Student: A phenylalanine sits just past a pair of aspartates on a helix of our target, the HTH-type transcriptional regulator ArcR from Staphylococcus aureus. What does a site like that ask of a 72-residue minibinder?

Target: MTENFILGRNNKLEHELKALADYINIPYSILQPYQSECFVRHYTKGQVIYFSPQESSNIYFLIEGNIIREHYNQNGDVYRYFNKEQVLFPISNLFHPKEVNELCTALTDCTVLGLPRELMAFLCKANDDIFLTLFALINDNEQQHMNYNMALTSKFAKDRIIKLFCHLCQTVGYDQDEFYEIKQFLTIQLMSDMAGISRETAGHIIHELKDEKLVVKDHKNWLVSKHLFNDVCV

Starting binder: MSIEEELIERLAERFLPLLEQYASIDLGVDPDPESIKDLVERLIEMAKDPFQRRVYERMLELVEEEERRERR

Structure prediction before any mutation:
Amino acid sequence: MTENFILGRNNKLEHELKALADYINIPYSILQPYQSECFVRHYTKGQVIYFSPQESSNIYFLIEGNIIREHYNQNGDVYRYFNKEQVLFPISNLFHPKEVNELCTALTDCTVLGLPRELMAFLCKANDDIFLTLFALINDNEQQHMNYNMALTSKFAKDRIIKLFCHLCQTVGYDQDEFYEIKQFLTIQLMSDMAGISRETAGHIIHELKDEKLVVKDHKNWLVSKHLFNDVCV
Amino acid sequence: MSIEEELIERLAERFLPLLEQYASIDLGVDPDPESIKDLVERLIEMAKDPFQRRVYERMLELVEEEERRERR
């Protein structure tokens, strides 16, 4: 059988695997032999991608879309954070599997590449550049968690909302030069829940920010001026 | 200390022990200071932005500070 036949079959998932290869800083040719162990799934807004810990045998790469990841404790308290394309998730169990109480849901239509966690771990052991890339991703996640936690230490509700917008712009915002665009999943209720304030208070603050032209809803998406963050974002 | 400088310090103090732990488990690398410095120097080269670079640079300083304490 010729290489042309093999190359034709090996081009399934080529787009998705090239995106992952770029993300972990390796040649696509390293991933190509493992194509048959990988899969692509499409999710519509609101669909559950996984509910760990029972479903944690795979790791996923977000090709397109926005996701929310929610950590629950036994009391039902929820810690939320968000990702946009392109990110590998969940990565906390990659090196040392542990039980994680995390629900991952599509906030928009999403395309996701999945692969066995053990395959990624094998690749890390075979190439320390992959290991260091994934370690840096863990560090990025920790930084985003600390930024959000620091926002919650603010005494004044308006400061919390401003810092929360900064956090959201950094995690799920699309940079449009003068502003960030956040998709329509963001609501005043979600902002109030994350900031730990009443919906009424969050609404008043957001109304003030709209009057100052620092925040605008355009075609149901949020446009957030970079001027909102002049002395607040870390 | 600025909020940014405080965050850099806290992240470096958190990330260094994790790097040491993961290196010893997953790479088979001896976690001695020289091995860890080599890994951190590579992280500095990989840094995506100036803030991330400063965190990794602070990690390197922490390793070097511990080396100096152990030599005394």
């Amino acid at each position: 059988m010729t290489e042309n036949f093999i190359l034709g079959r090996n081009n399934k998932l080529e787009h998705e695997l090239k995106a992952l290869a770029d993300y972990i800083n390796i040649p696509y040719s390293i991933l190509q032999p493992y194509q048959s162990e990988c899969f692509v799934r499409h999710y519509t807004k609101g669909q559950v991608i996984y509910f760990s810990p029972q479903e944690s045998s795979n790791i996923y790469f977000l090709i397109e879309g926005n996701i929310i990841r929610e950590h629950y404790n036994q009391n039902g308290d929820v810690y939320r954070y968000f990702n946009k394309e392109q990110v590998l998730f969940p990565i906390s169990n990659l090196f040392h599997p542990k039980e994680v109480n995390e629900l991952c849901t599509a906030l928009t239509d999403c395309t996701v590449l999945g692969l066995p966690r053990e395959l990624m771990a094998f690749l890390c052991k075979a190439n320390d550049d992959i290991f260091l890339t994934l370690f840096a991703l863990i560090n990025d996640n920790e930084q985003q968690h600390m930024n959000y936690n620091m926002a919650l230490t603010s005494k004044f509700a308006k400061d919390r909302i401003i810092k929360l917008f900064c956090h959201l712009c950094q995690t799920v915002g699309y940079d449009q030069d003068e502003f960030y665009e956040i998709k329509q999943f963001l609501t005043i209720q979600l902002m109030s829940d994350m900031a730990g304030i009443s919906r009424e208070t969050a609404g008043h603050i957001i109304h003030e920010l709209k009057d100052e032209k620092l925040v605008v809803k355009d075609h149901k998406n949020w446009l957030v001026s970079k001027h909102l963050f002049n002395d607040v974002c870390v | 200390m600025s909020i940014e400088e405080e965050l850099i310090e806290r992240l470096a103090e958190r990330f260094l022990p994790l790097l040491e732990q993961y290196a010893s488990i997953d790479l088979g690398v001896d976690p001695d200071p020289e091995s860890i410095k080599d890994l951190v120097e590579r992280l500095i080269e990989m840094a995506k932005d100036p803030f991330q670079r400063r965190v990794y640079e602070r990690m390197l300083e922490l390793v070097e500070e511990e080396e100096r304490r152990e030599r005394r």

Tutor: That residue is the target's Phe131. All the structures and outcomes we discuss are predicted, and none is measured. Each mutant is compared with the reference, the best design so far. We begin from a binder with no reliably predicted placement on ArcR.

Student: What does Q52E do in the binder's third helix?

Tutor: Q52E ranks about the same. It turns a neutral amide into a negative charge, but neither version docks convincingly, so there are no contacts to interpret.

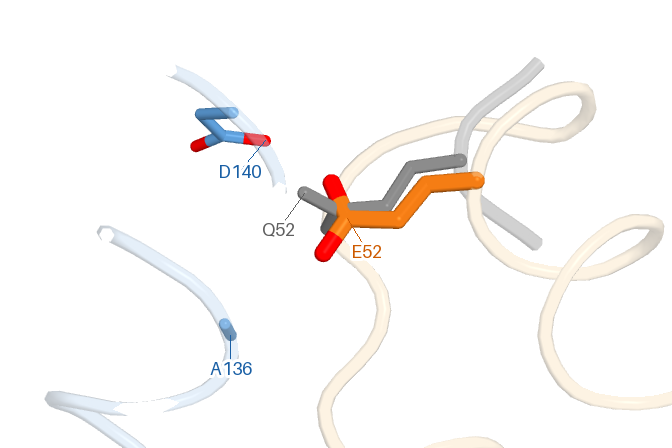
Q52E is shown with target Ala136 and Asp140, with the old side chain gray, the new one orange and target residues blue. Each close-up shows one of several predicted models, with close polar atoms joined by dashes; the description keeps to bonds found in a majority of the models.

Student: And R42F/F51N, in the second and third helices?

Tutor: That pair ranks lower. One position trades a charge for an aromatic ring, and the other trades a ring for an amide. With docking still uncertain, the cause is unclear.

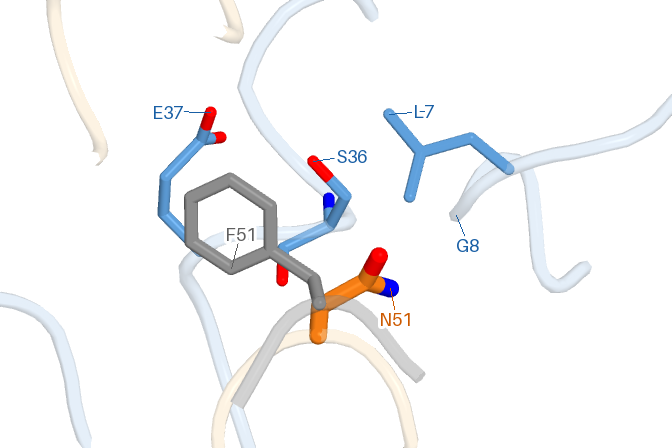
F51N is shown with target Leu7, Gly8, Ser36 and Glu37, with the old binder laid onto the new pose.

Student: What about K48H, in a binder loop?

Tutor: The ranking hardly moves. Histidine is shorter than lysine and usually neutral, and it leaves the placement unresolved.

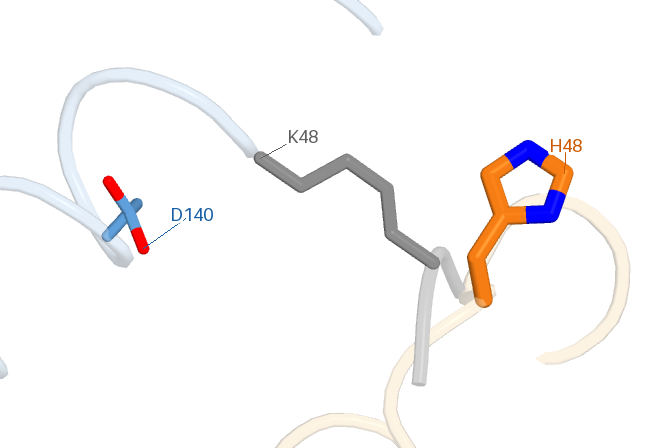
K48H is shown with target Asp140.

Student: How does L43M fare in the second helix?

Tutor: L43M is predicted to diminish binding. Methionine is hydrophobic like leucine but more flexible, though no dependable structure tells us whether that matters.

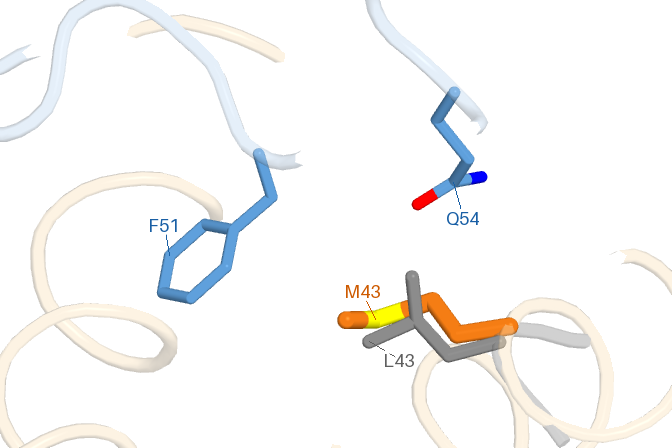
L43M is shown with target Phe51 and Gln54, with the old binder superimposed on the new pose.

Student: And R14Y, in the first helix?

Tutor: It makes no real difference. Replacing the positive charge with a ring does not settle the docking, and the starting design remains the reference.

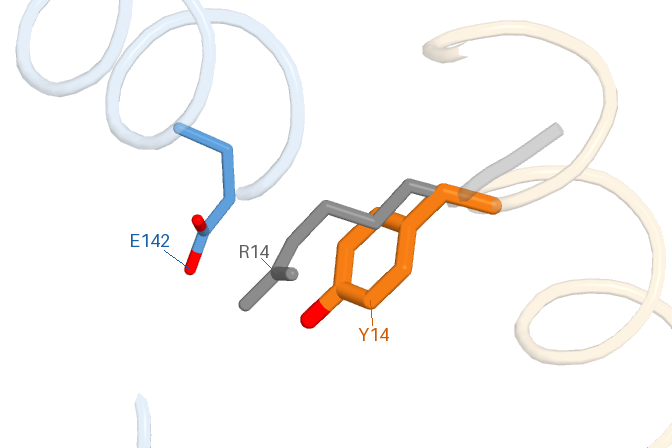
R14Y is shown with target Glu142.

Student: What happens with L11F, about a turn away?

Tutor: L11F ranks higher and becomes the reference. The binder now has a credible placement, with its Phe11 resting against target Gln143 and Met146. Aromatic rings pair well with methionine, and the broader side chain probably covers this patch better than leucine can.

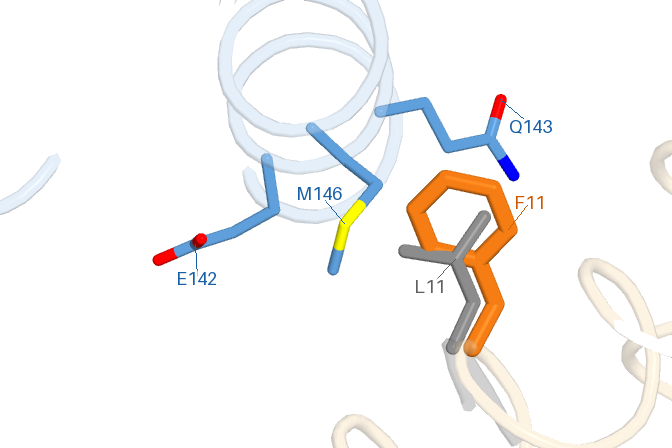
L11F is shown with target Glu142, Gln143 and Met146.

Student: What about I3W/R10F on that same helix?

Tutor: This mutant is predicted to bind more weakly. In the reference, binder Ile3 has no consistent partner and Arg10 only grazes target Met150. With rings at both positions, the placement becomes uncertain again. Bulky hydrophobic groups may have little to cover at this fringe, but their separate effects are unknown.

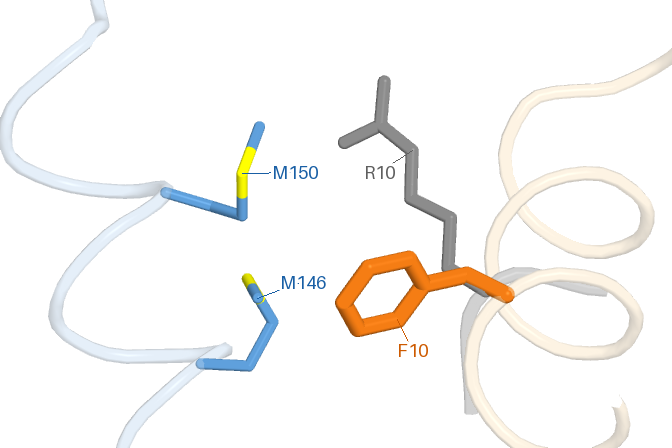
R10F is shown with target Met146 and Met150.

Student: And Y22V/Y56Q, in the first and third helices?

Tutor: It ranks far lower. The reference's Tyr22 lies against target Phe95, Phe131, Phe135 and Ile138, while its Tyr56 hydrogen-bonds to target Asn139. The mutant no longer docks reliably. Valine may be too small for that hydrophobic cluster, and glutamine may miss the hydrogen bond. Either or both could explain the drop.

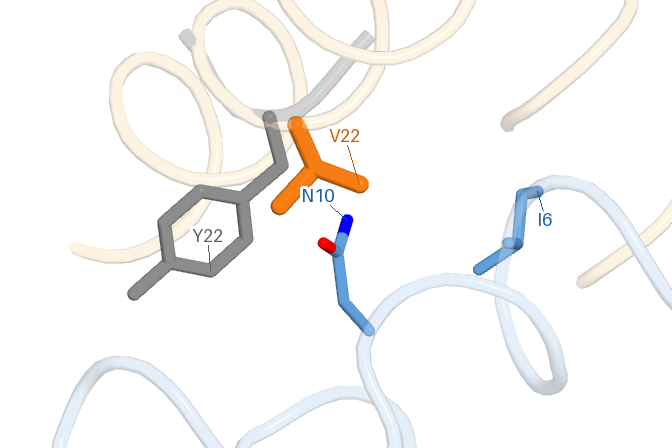
Y22V is shown with target Ile6 and Asn10, with the old binder overlaid on the new pose.

Student: How about L18N/Q52T, also in the first and third helices?

Tutor: Together they are predicted to boost binding, and both carry forward. Binder position 18 brushes target Phe135 before and after. Binder Gln52 hydrogen-bonds to target Asp140, whereas Thr52 just reaches target Gln143. Those contacts don't explain the gain. It may be indirect, since binder Ala23 now meets target Phe131 and binder Lys48 leans on target Asp140.

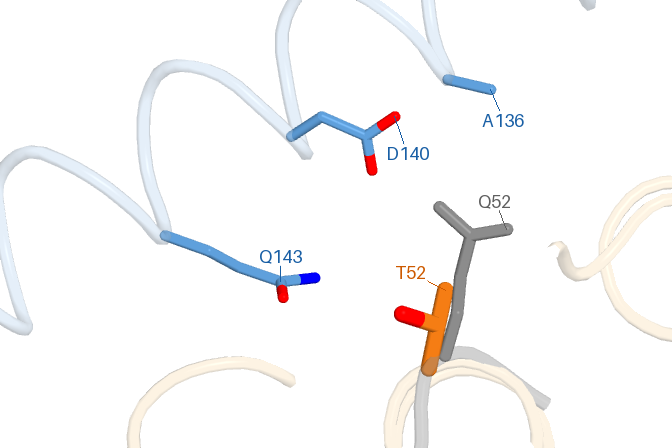
Q52T is shown with target Ala136, Asp140 and Gln143.

Student: What does D26F do, late in the first helix?

Tutor: D26F ranks far higher and is the new reference. Binder Asp26 hydrogen-bonds to the backbone of target Lys125 and touches that residue and Phe131, but its negative charge sits close to target Asp128. Phe26 gives up the hydrogen bond, keeps the packing and adds target Phe95. Binder Leu27 also settles against target Asp128 and Phe131. The likely benefit is relief from charge repulsion, along with better cover for the aromatic patch.

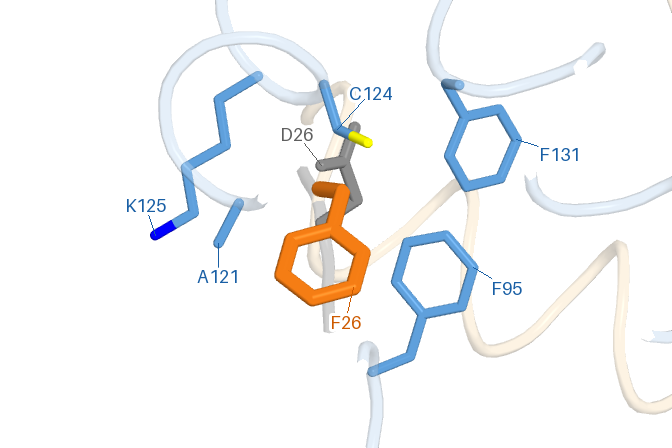
D26F is shown with target Phe95, Ala121, Cys124, Lys125 and Phe131.

Student: What comes of Y22V/F26E?

Tutor: Much weaker binding is predicted. Both new side chains still touch target Phe95 and Phe131, but binder position 22 loses target His96 and Phe135, and position 26 loses target Lys125. Binder Leu27 loses its packing, and a hydrogen bond that the reference's Thr52 now makes to target Gln143 disappears. New contacts from binder Leu7, Arg10 and Arg14 to target Val234, Met146 and Glu142, respectively, evidently fail to compensate. Shrinking position 22 and returning an acid to 26 are both plausible causes.

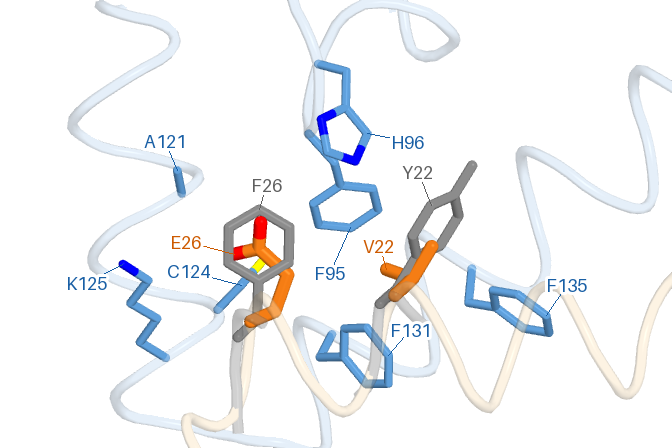
Y22V/F26E is shown with target residues including Phe95, His96, Lys125, Phe131 and Phe135.

Student: And F26V/S35V?

Tutor: This pair ranks higher and takes over as the reference. Binder Val26 keeps target Phe95 and Phe131 and touches Cys124 in place of Lys125, so a ring seems unnecessary there. Binder Tyr22 loses target His96, which suggests that contact is dispensable. Position 35, in the binder's second helix, has no lasting target contact either way, but we cannot assign the credit to Val26 alone.

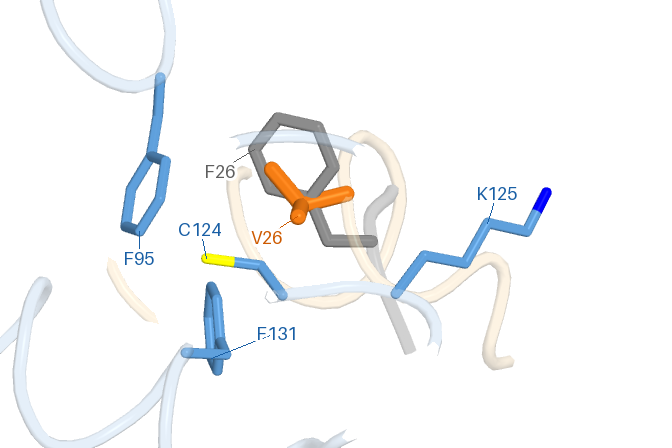
F26V is shown with target Phe95, Cys124, Lys125 and Phe131.

Student: What about Q21I/I25E, in the first helix?

Tutor: It comes out roughly level, so the reference stays. Binder position 21 skims target His96 in both versions, while Glu25 turns isoleucine's faint contact with that histidine into a hydrogen bond. Binder Tyr22 and Lys48 gain packing, but Asn18 and Met46 lose some, and binder Arg14 approaches the like-charged target Lys98. These changes may cancel out.

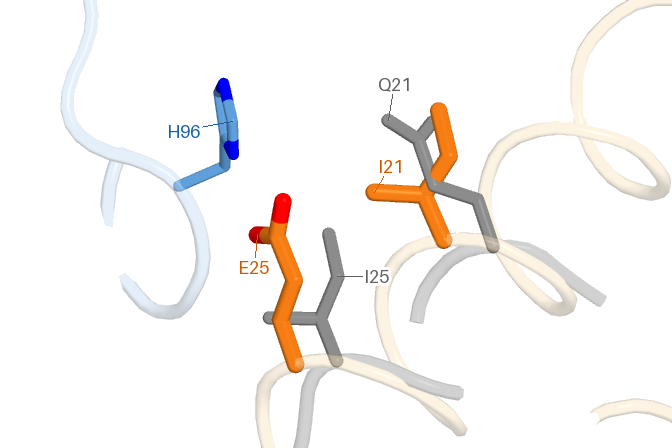
Q21I/I25E is shown with target His96.

Student: How does R14Y fare on this reference?

Tutor: This time it ranks lower and is dropped. Binder Arg14 forms a salt bridge with target Glu142, which tyrosine merely lies against. Binder Phe15 also loses target Glu142 and binder Asn18 loses target Phe135, although the binder's Tyr22 and Ile25 pick up target His96. The charge pair probably matters once the binder is well seated, which would fit the neutral result in the starting design.

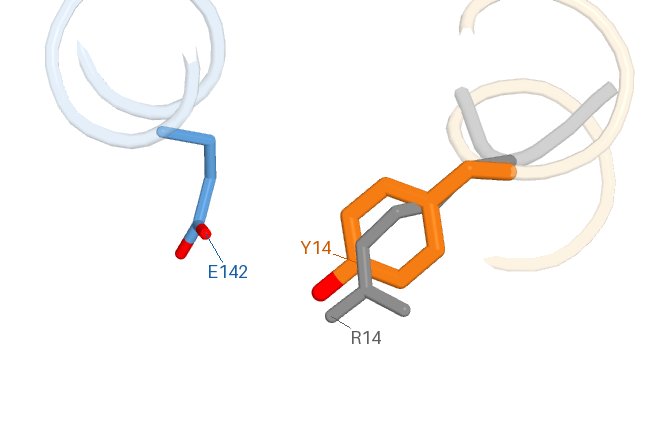
R14Y is shown with target Glu142.

Student: And F15Y, next door?

Tutor: Predicted binding is essentially unchanged, so Phe15 stays. Its ring contacts target Asn139 and Glu142. Tyrosine keeps the Asn139 packing and adds hydrogen bonds to that residue's backbone and to target Gln143, but leaves Glu142. Binder Lys48 gains target Asp140, while binder Asn18 loses target Phe135. The new bonds may only repay the cost of taking a hydroxyl out of water.

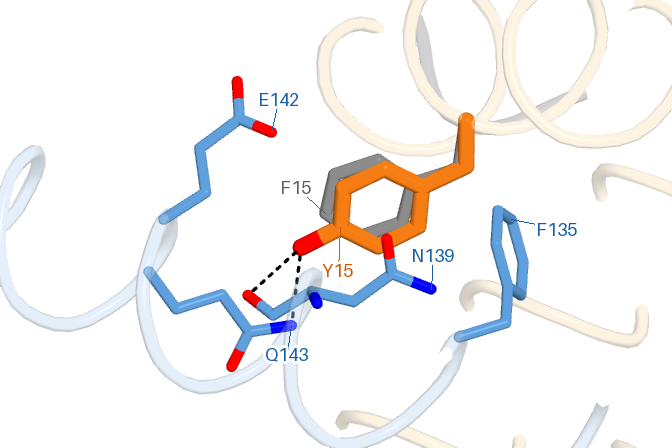
F15Y is shown with target Phe135, Asn139, Glu142 and Gln143.

Student: Which design is best overall?

Tutor: The one carrying L11F/L18N/D26V/S35V/Q52T. It ranks far higher than the start, and its interface is predicted with confidence.

Final binder: MSIEEELIERFAERFLPNLEQYASIVLGVDPDPEVIKDLVERLIEMAKDPFTRRVYERMLELVEEEERRERR

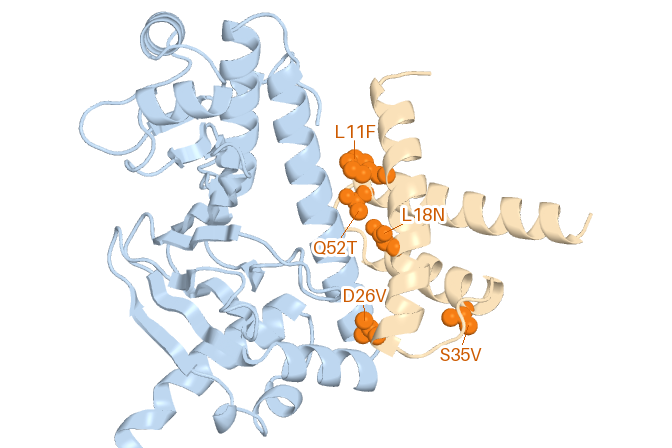
The final complex is shown with the target pale blue, the binder pale orange and the side chains that differ from the start as orange spheres.

Student: So what does ArcR want from a binder?

Tutor: The predictions favor a first helix that lays hydrophobic side chains over target Phe95, Phe131 and Phe135. Binder Leu19, Tyr22, Val26 and Leu27 do this, with a ring apparently preferred at 22 and either valine or phenylalanine suiting 26. Toward the other end, they favor an aromatic residue at binder position 11 against target Gln143 and Met146, arginine at 14 opposite target Glu142, and a ring at 15 against target Asn139.

The other helices add support, though their individual roles are less certain. Binder Leu39, Leu43 and Met46 gather around target Leu132, and binder Arg42 pairs with target Asp128 and Asp129. Binder Phe51 rests on target Gln143, and binder Tyr56 hydrogen-bonds to target Asn139.

The predictions argue against an acid at binder position 26 and against giving up the salt bridge at 14. Less firmly, because those substitutions come in pairs, they disfavor shrinking Tyr22 or adding rings at positions 3 and 10. Extra hydrogen bonds from positions 15 and 25 bring no clear predicted gain.